Editing an antibody against a RES domain protein

The surface covered by this antibody Fv lies on a RES domain protein from Sphingomonadales. It consists of short strands bearing both hydrophobic and charged side chains, and neighbouring loops rich in aspartate and glutamate. All structures and binding outcomes described here were computed, and none was measured.

The target sequence was: MTWTTIRLELASSPAFPKGSVARSYVLRLPLGEDGVIDEPAYRAHPELATVRRFWPNEPDRHGSLLRTAEGWALAYAPGKEDDERLFRLDAQAIRAGNMITLIEPDGAALHFLVKALAAA

The starting antibody was: VH: EVQLVQSGAEVKKPGESLKISCKGSGYTFTAYDIGWVRQMPGKGLEWMGIIYTFVSVSRYSPSFQGQVTISADKSITTAYLQWSSLKASDTAMYYCARRPRTGKTRAYDLWGQGTLVTVSS VL: DIVMTQTPLSSPVTLGQPASISCRSSQSLLGSGGKNYLSWLQQRPGQPPRLLIYEASNRASGVPDRFSGSGAGTDFTLKISRVEAEDVGVYYCMQLLKRPRTFGGGTKVEIK

Computed backbone of the complex, before any changes:
């Protein structure tokens, strides 16, 4: 198990035929050798499981990963003035070159490529 | 028809557990979040918390954190509010209400009929 | 927490006459996107709350045009142009900018 920094970049889609490097996420998660999130390590230090979002013409956002009954969610913890934005993370193994799906609050599926993994 | 139907009135003793329900029908359940609101006898409204139904994440008002549990079962389009150990001060009317998960408004556009909870020795 | 202050506490009104309810917030309710996140709710006797106005000035579906909301920032008003018997009840403002969501203390509208 290693706490790992993970860079995701938007994969190709009809709106972005070649994907988008500018539309990206950086996650920090405890991964086992198989690239699966190590749940005991997460439960010991849930505050270390973080997300940062980078989108053109939008402020950078940060938040956390949350364990849910059905899987994992990304939660932005904006200041007390905003509603929380919650995305569902559909991921099996997090390895370079793998596809990860984020289900946005409106139900739209966005697909991201795992571009980089580094020990945090 | 689009509605939130809550479980019936409850009469309980201090120390007992309770789980009340709020069933949504006539709409896509996960397209809306469910909030819970308390109204103590003769008093105004107090926001207790919300469940983000799409991801099954609950958030609470600080006044209610650790006092109640908000949950949902998507398979039967039902949200819940529960206590592990009721107090006499939990005597109140409890409403569920929905708001759109996304869109331009944060407004609670549909309210359940309420569940009266009476806690007395 | 954002404190919501409603006045008056009670508004006895002659049938067919106007009523006006004030709501003030301890902080601006103007959020990102340029919207004021303030709702008005009606609670008729023995009934659950019902949404009347959202985003300060938009009537919810099915709400008669005698109800109108106005204001911005920290000061908001609900007006009933001609009070009808069915308008008896308690009216609450509710802010939806920040958690926890908070309500005004309520204004009782009654026929005198």
């Amino acid at each position: 198990m290693t706490w790992t920094t993970i860079r995701l970049e938007l994969a190709s889609s009809p709106a972005f035929p070649k994907g988008s490097v500018a539309r990206s996420y950086v996650l920090r998660l405890p991964l086992g050798e198989d690239g699966v999130i190590d749940e005991p390590a997460y439960r010991a230090h849930p505050e270390l499981a973080t997300v940062r979002r980078f989108w053109p013409n939008e402020p950078d956002r940060h938040g956390s990963l949350l364990r849910t009954a059905e899987g994992w969610a990304l939660a932005y913890a904006p200041g007390k003035e905003d509603d929380e934005r919650l995305f569902r993370l559909d991921a099996q193994a997090i390895r370079a070159g793998n596809m990860i799906t984020l289900i946005e609050p409106d139900g739209a599926a966005l697909h991201f490529l795992v571009k980089a993994l580094a020990a945090a | 028809e689009v509605q939130l139907v809550q479980s019936g009135a409850e009469v309980k003793k201090p120390g007992e557990s309770l789980k009340i329900s709020c069933k949504g029908s006539g709409y896509t359940f996960t397209a809306y979040d469910i909030g819970w609101v308390r109204q103590m006898p003769g008093k105004g409204l107090e926001w207790m918390g919300i469940i983000y139904t799409f991801v099954s994440v609950s958030r609470y008002s600080p006044s209610f954190q650790g006092q109640v549990t908000i949950s949902a079962d998507k398979s039967i389009t039902t949200a819940y509010l529960q206590w592990s150990s009721l107090k006499a001060s939990d005597t109140a009317m409890y409403y569920c209400a929905r708001r759109p998960r996304t869109g331009k408004t944060r407004a609670y556009d549909l309210w359940g009929q309420g569940t009266l909870v009476t806690v007395s020795s | 927490d954002i404190v919501m202050t409603q006045t008056p506490l009670s508004s006895p009104v002659t049938l067919g006459q106007p009523a006006s309810i004030s709501c003030r917030s301890s902080q601006s309710l103007l959020g990102s996107g340029g919207k004021n996140y303030l709702s008005w709710l009606q609670q008729r006797p023995g009934q659950p709350p019902r949404l009347l106005i959202y985003e300060a000035s938009n009537r919810a579906s099915g709400v008669p045009d005698r109800f109108s909301g106005s204001g911005a920032g920290t000061d908001f008003t609900l007006k009933i142009s001609r009070v009808e018997a069915e308008d008896v009840g308690v009216y609450y403002c509710m802010q939806l900018l920040k958690r926890p969501r908070t309500f005004g203390g309520g204004t009782k509208v009654e026929i005198k």

Numbering runs sequentially along each chain, without an antibody numbering scheme. Antibody residues are marked heavy or light, and all others belong to the target. Each step was built on the best design so far, called the reference, and compared with it.

Step 1 combined heavy F54L and V55A in CDR-H2 with heavy R99A in CDR-H3. The starting antibody could not be placed reliably on the target, so its contacts were unknown. In the computational screen, these edits were predicted to weaken binding. All three shortened side chains, but without a dependable pose the cause was unclear.

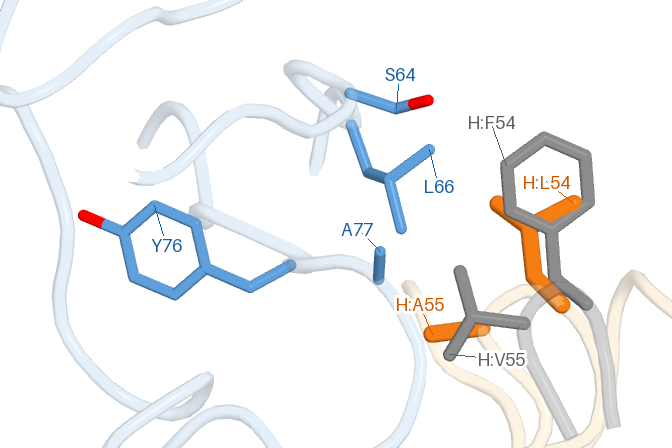
Heavy V55A and F54L are overlaid near target S64, L66 and Y76, with old side chains gray, new ones orange and target residues blue. Throughout, dashed lines are the polar contacts of just the one model drawn; a bond that most other predictions lack is treated as absent in the text.

Step 2 enlarged one aromatic ring of unknown contacts, through heavy F54W. By the model's reckoning, the variant bound about as well as the reference. Its placement stayed uncertain, and the edit was set aside.

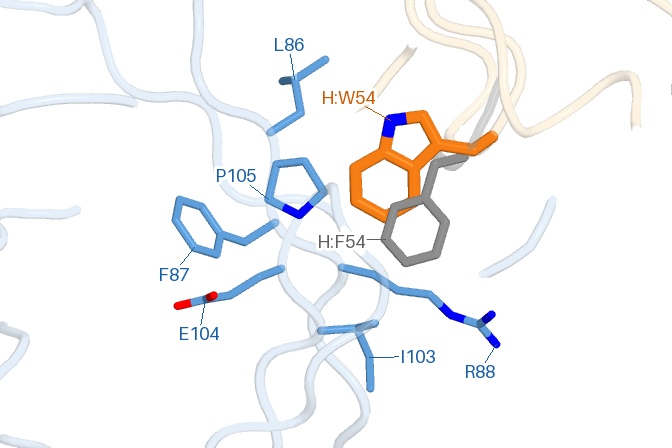
Heavy F54W is shown with target L86, R88, I103 and P105.

Step 3 made heavy S56T, heavy R59K and light R101G, again with no known partners. Predicted binding deteriorated, and no clear pose emerged. Losing an arginine may have been costly against an acidic surface, though the two conservative edits could also have mattered.

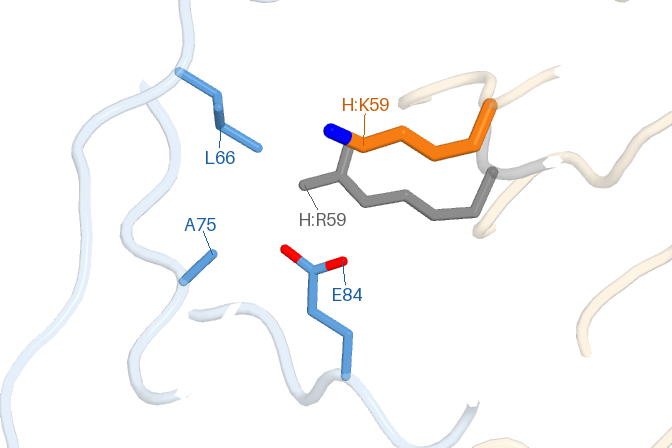
Heavy R59K is shown with target L66, A75 and E84.

Step 4 applied heavy V57P, heavy R99N and light R99S to the same unplaced reference. The screen predicted weaker binding. The pose remained unresolved, leaving both proline's backbone constraint and the loss of positive charge as possible causes.

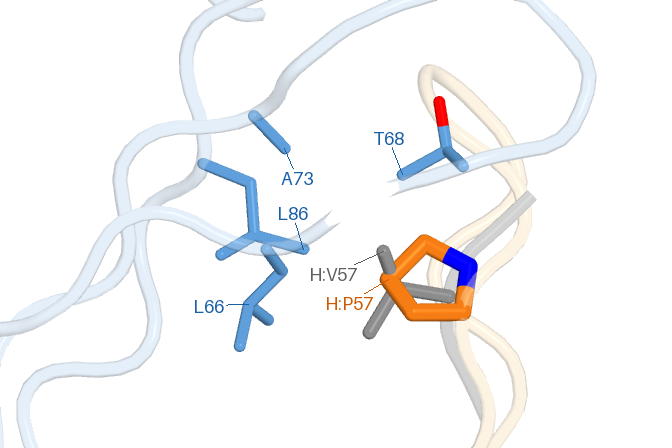
Heavy V57P is shown with target L66, T68, A73 and L86.

Step 5 added a negative charge to CDR-L1 with light S32D, replacing a serine whose partners were unknown. The model rated binding about level with the reference. No trustworthy contacts appeared, and the serine stayed.

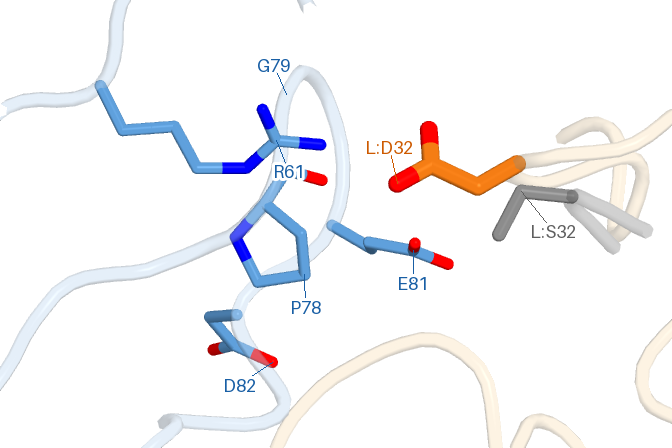
Light S32D is shown with target R61, E81 and D82.

Step 6 made heavy Y52F, R59Y and R106L, all at positions without established contacts. Computed binding declined. The edits removed a hydroxyl and two positive charges that might have suited the target's carboxylates, but there was no reliable pose to confirm this.

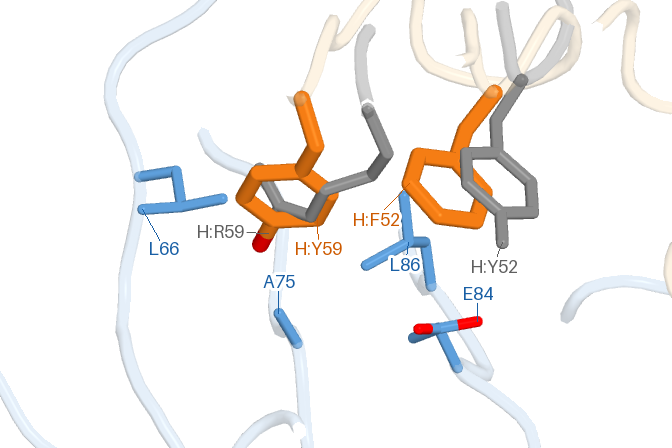
Heavy Y52F and R59Y are shown with target L66, E84 and L86.

Step 7 exchanged the still unplaced phenylalanine for a flexible, charged side chain, through heavy F54K. The edit was predicted to weaken binding, so the starting antibody remained the reference. Contacts were again uncertain, but the tolerance of tryptophan suggested that this position preferred an aromatic ring.

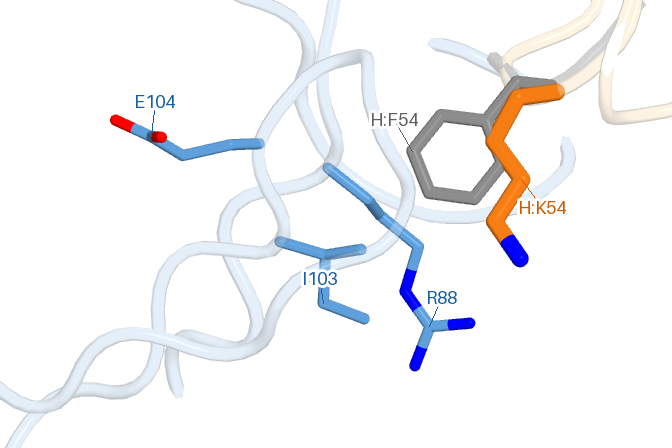
Heavy F54K is shown with target R88, I103 and E104.

Step 8 combined heavy F54W, V57Y and R106Y, replacing residues with no known partners. By the model's reckoning this variant was a stronger binder, and it became the reference. It also had a well-defined pose. Heavy W54 rested against I103, E104 and P105, heavy Y57 lay across L66, R67, T68 and L86, and heavy Y106 met D83. The broad rings probably supplied useful packing surface. Since heavy F54W alone had changed little, one or both tyrosines seemed to be needed, perhaps together with it.

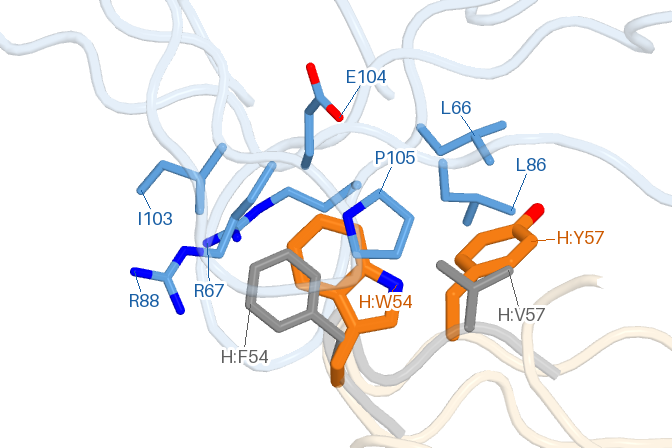
Heavy F54W and V57Y are shown with target L66, R67, L86, I103 and P105.

Step 9 made heavy Y57L, replacing the ring that covered L66, R67, T68 and L86. Predicted binding deteriorated, and the tyrosine was kept. With leucine the pose became uncertain, as it had been with valine and proline. Hydrophobic character alone was apparently insufficient, and the patch probably favored tyrosine's reach and flat face.

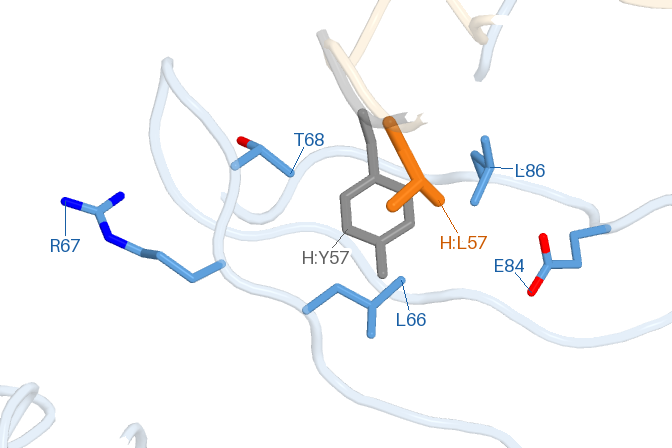
Heavy Y57L is shown with target L66, R67, T68 and L86.

Step 10 made heavy D33S in CDR-H1, where the aspartate had no consistent contact with the target. The screen predicted stronger binding, and the edit was carried forward. The serine had no regular partner either, but the interface shifted. Heavy W54 gained a hydrogen bond to the L86 backbone, heavy R101 packed against D106, and light R99 formed a salt bridge with D82. Heavy Y52 lost its hydrogen bond to D83, heavy W54 left I103, and light K98 left D82. Removing a negative charge plausibly eased repulsion from the acidic target, an effect that needs no direct contact.

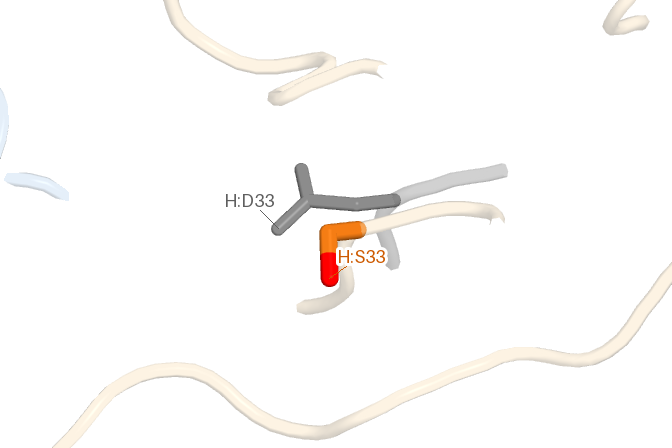
Heavy D33S is shown with no target residue near enough to draw.

Step 11 made heavy T30V, at a threonine that only grazed P105. The model judged the variant about as good a binder as the reference, which was retained. Valine grazed P105 too, suggesting a peripheral position. New hydrogen bonds from the backbones of heavy V55 and S56, to T68 and A69 respectively, brought no evident benefit.

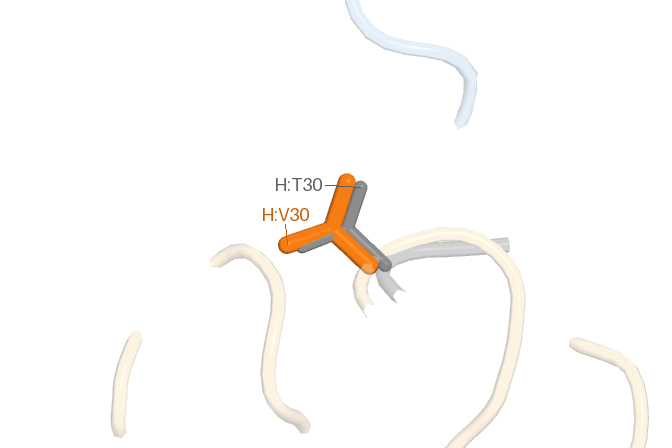
Heavy T30V is shown with no target residue near enough to draw.

Step 12 combined heavy S58T, heavy R101K and light G33D. Of the old residues, only heavy R101 consistently touched the target, hydrogen bonding to the P105 backbone and packing against P105 and D106. Predicted binding deteriorated sharply, and the edits were dropped. The pose was no longer dependable. The new aspartate may have been repelled by the target or distorted a loop that needed glycine, but it was not tested alone.

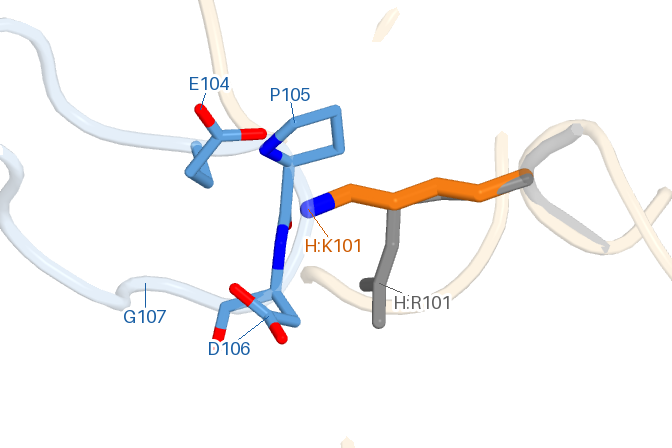
Heavy R101K is overlaid on the reference pose near target E104, P105 and D106.

Step 13 paired the same heavy S58T and R101K with light L96G in CDR-L3, where the leucine had no lasting target contact. In the screen, this set was predicted to strengthen binding greatly, and it became the reference. Heavy K101 kept the contacts with P105 but not D106, while heavy T58 and light G96 had no regular partners. Heavy Y52 gained packing and a hydrogen bond with E84, and the heavy V55 backbone bonded to T68. Salt bridges from heavy R59 to E84 and heavy R99 to D83 disappeared, as did heavy Y106's packing against D83.

Glycine may have let the loops settle differently. However, the contrast with step 12 could reflect adding light L96G, omitting light G33D, or both.

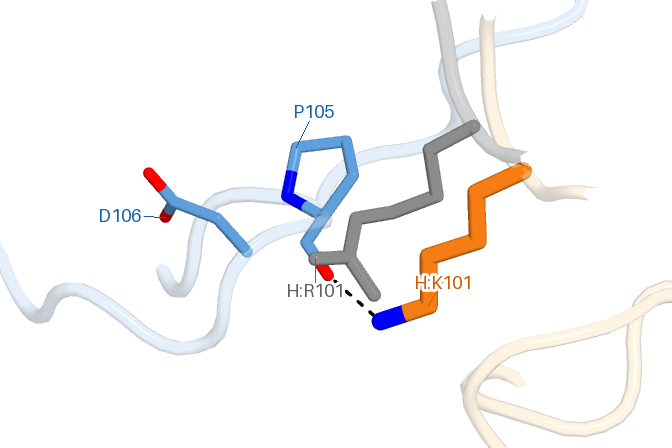
Heavy R101K is shown with target P105 and D106.

Step 14 made heavy Y52R, heavy R59V and light G31Y. Heavy Y52 had bonded to E84 and packed against E84 and L86. Heavy R59 had merely brushed L66, A75 and L86, and light G31 had skimmed K80 and E81. The model rated the variant a far weaker binder, and it was discarded. No reliable pose remained. Losing the tyrosine's contacts was a plausible cause, though the other edits may have contributed.

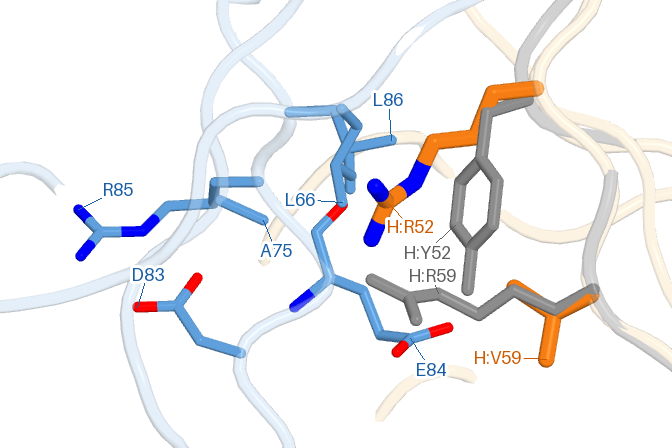
Heavy Y52R and R59V are overlaid on the reference pose near target L66, E84 and L86.

Step 15 changed only that partner of E84 and L86, through heavy Y52T. Computed binding fell steeply, and the reference stood. The pose again became uncertain. Threonine retained a hydroxyl, but was probably too short to reach E84 or replace the ring against L86.

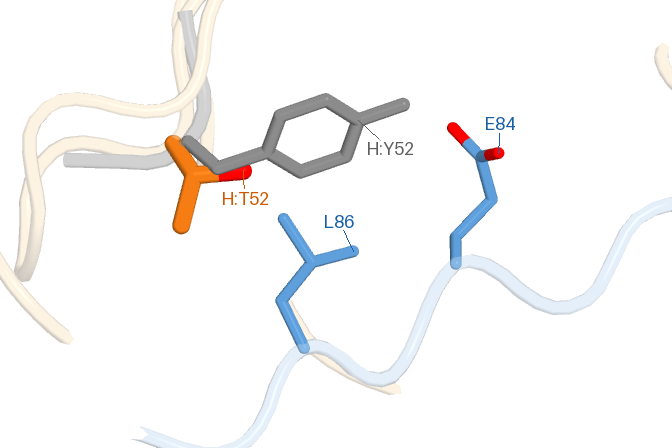
Heavy Y52T is overlaid on the reference pose near target E84 and L86.

Step 16 combined heavy A31G, K101R and Y106R. The alanine had no consistent contact and the lysine engaged P105, while the tyrosine packed against E84 and hydrogen bonded to the backbones of D82 and E84. The screen predicted much weaker binding, and the edits were rejected. The variant could not be placed with confidence. Loss of the tyrosine's hold on the acidic loop was one possible explanation.

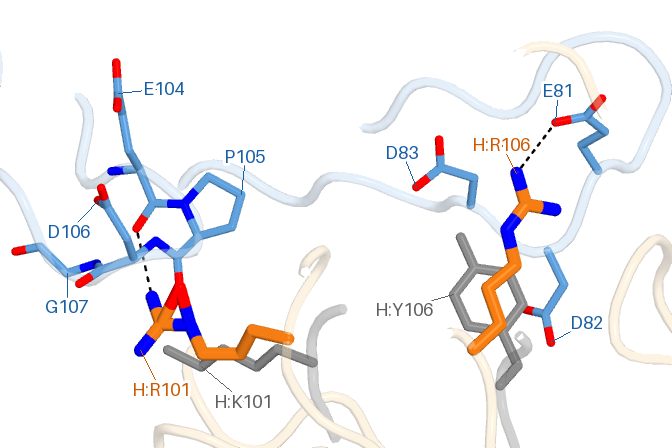
Heavy K101R and Y106R are shown with target E81, D82, D83 and P105.

Step 17 restored three starting residues with heavy S33D, K101R and Y106R. The serine had no regular partner, the lysine touched P105, and the tyrosine held D82 and E84. By the model's reckoning, this variant bound far more weakly than the reference, which stayed in place. Heavy D33 made no stable contact, heavy R101 still engaged P105, and heavy R106 formed salt bridges with E81 and D83. Heavy W54 gained packing against L86, E104 and P105 but lost its hydrogen bond to L86, and heavy Y52 and R99 stopped packing against E84. The new salt bridges apparently could not offset the looser fit around E84 or the restored negative charge, although no single edit could be blamed.

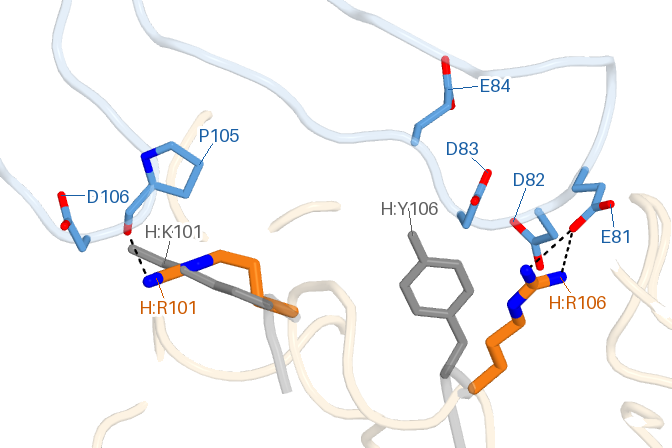
Heavy Y106R and K101R are shown with target E81, D83, E84 and P105.

The best design came from step 13 and carried heavy D33S, F54W, V57Y, S58T, R101K and R106Y, with light L96G. It had a confidently modelled interface and was predicted to bind far better than the starting antibody.

Its sequence was: VH: EVQLVQSGAEVKKPGESLKISCKGSGYTFTAYSIGWVRQMPGKGLEWMGIIYTWVSYTRYSPSFQGQVTISADKSITTAYLQWSSLKASDTAMYYCARRPKTGKTYAYDLWGQGTLVTVSS VL: DIVMTQTPLSSPVTLGQPASISCRSSQSLLGSGGKNYLSWLQQRPGQPPRLLIYEASNRASGVPDRFSGSGAGTDFTLKISRVEAEDVGVYYCMQGLKRPRTFGGGTKVEIK

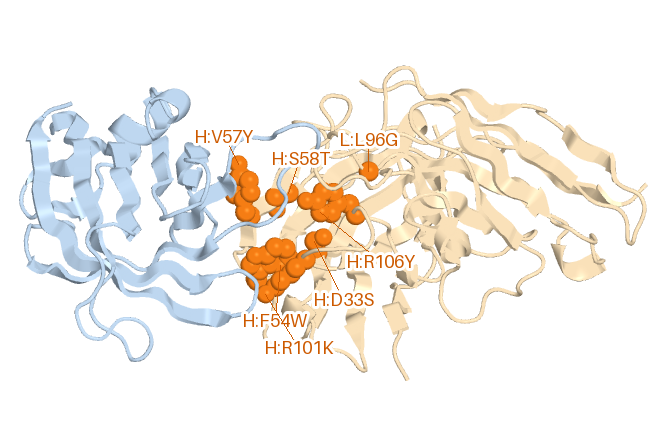
The final complex is shown with the target pale blue, the antibody pale orange and side chains that differ from the start as orange spheres.

Against this target, the predictions favored aromatic side chains at the heart of the interface. Single edits most clearly supported heavy Y52, against E84 and L86, and heavy Y57, across L66, T68 and L86. Heavy W54 and Y106 hydrogen bonded to the target backbone, although their benefit appeared only in a combined edit. Nearby, heavy V55 packed against A73, L86 and R88, and heavy K101 held P105.

Basic and polar residues met the target's acids in the model. Heavy R99 paired with E84, light R99 and R101 with both D82 and E84, heavy framework K74 with E70, and light S32 with E81. Away from direct contact, the predictions favored a small neutral residue at heavy 33 and accommodated glycine at light 96. They argued against aspartate at heavy 33, lysine at heavy 54, smaller nonaromatic side chains at heavy 52 or 57, and combinations that traded an interface tyrosine for arginine, even beside so acidic a loop.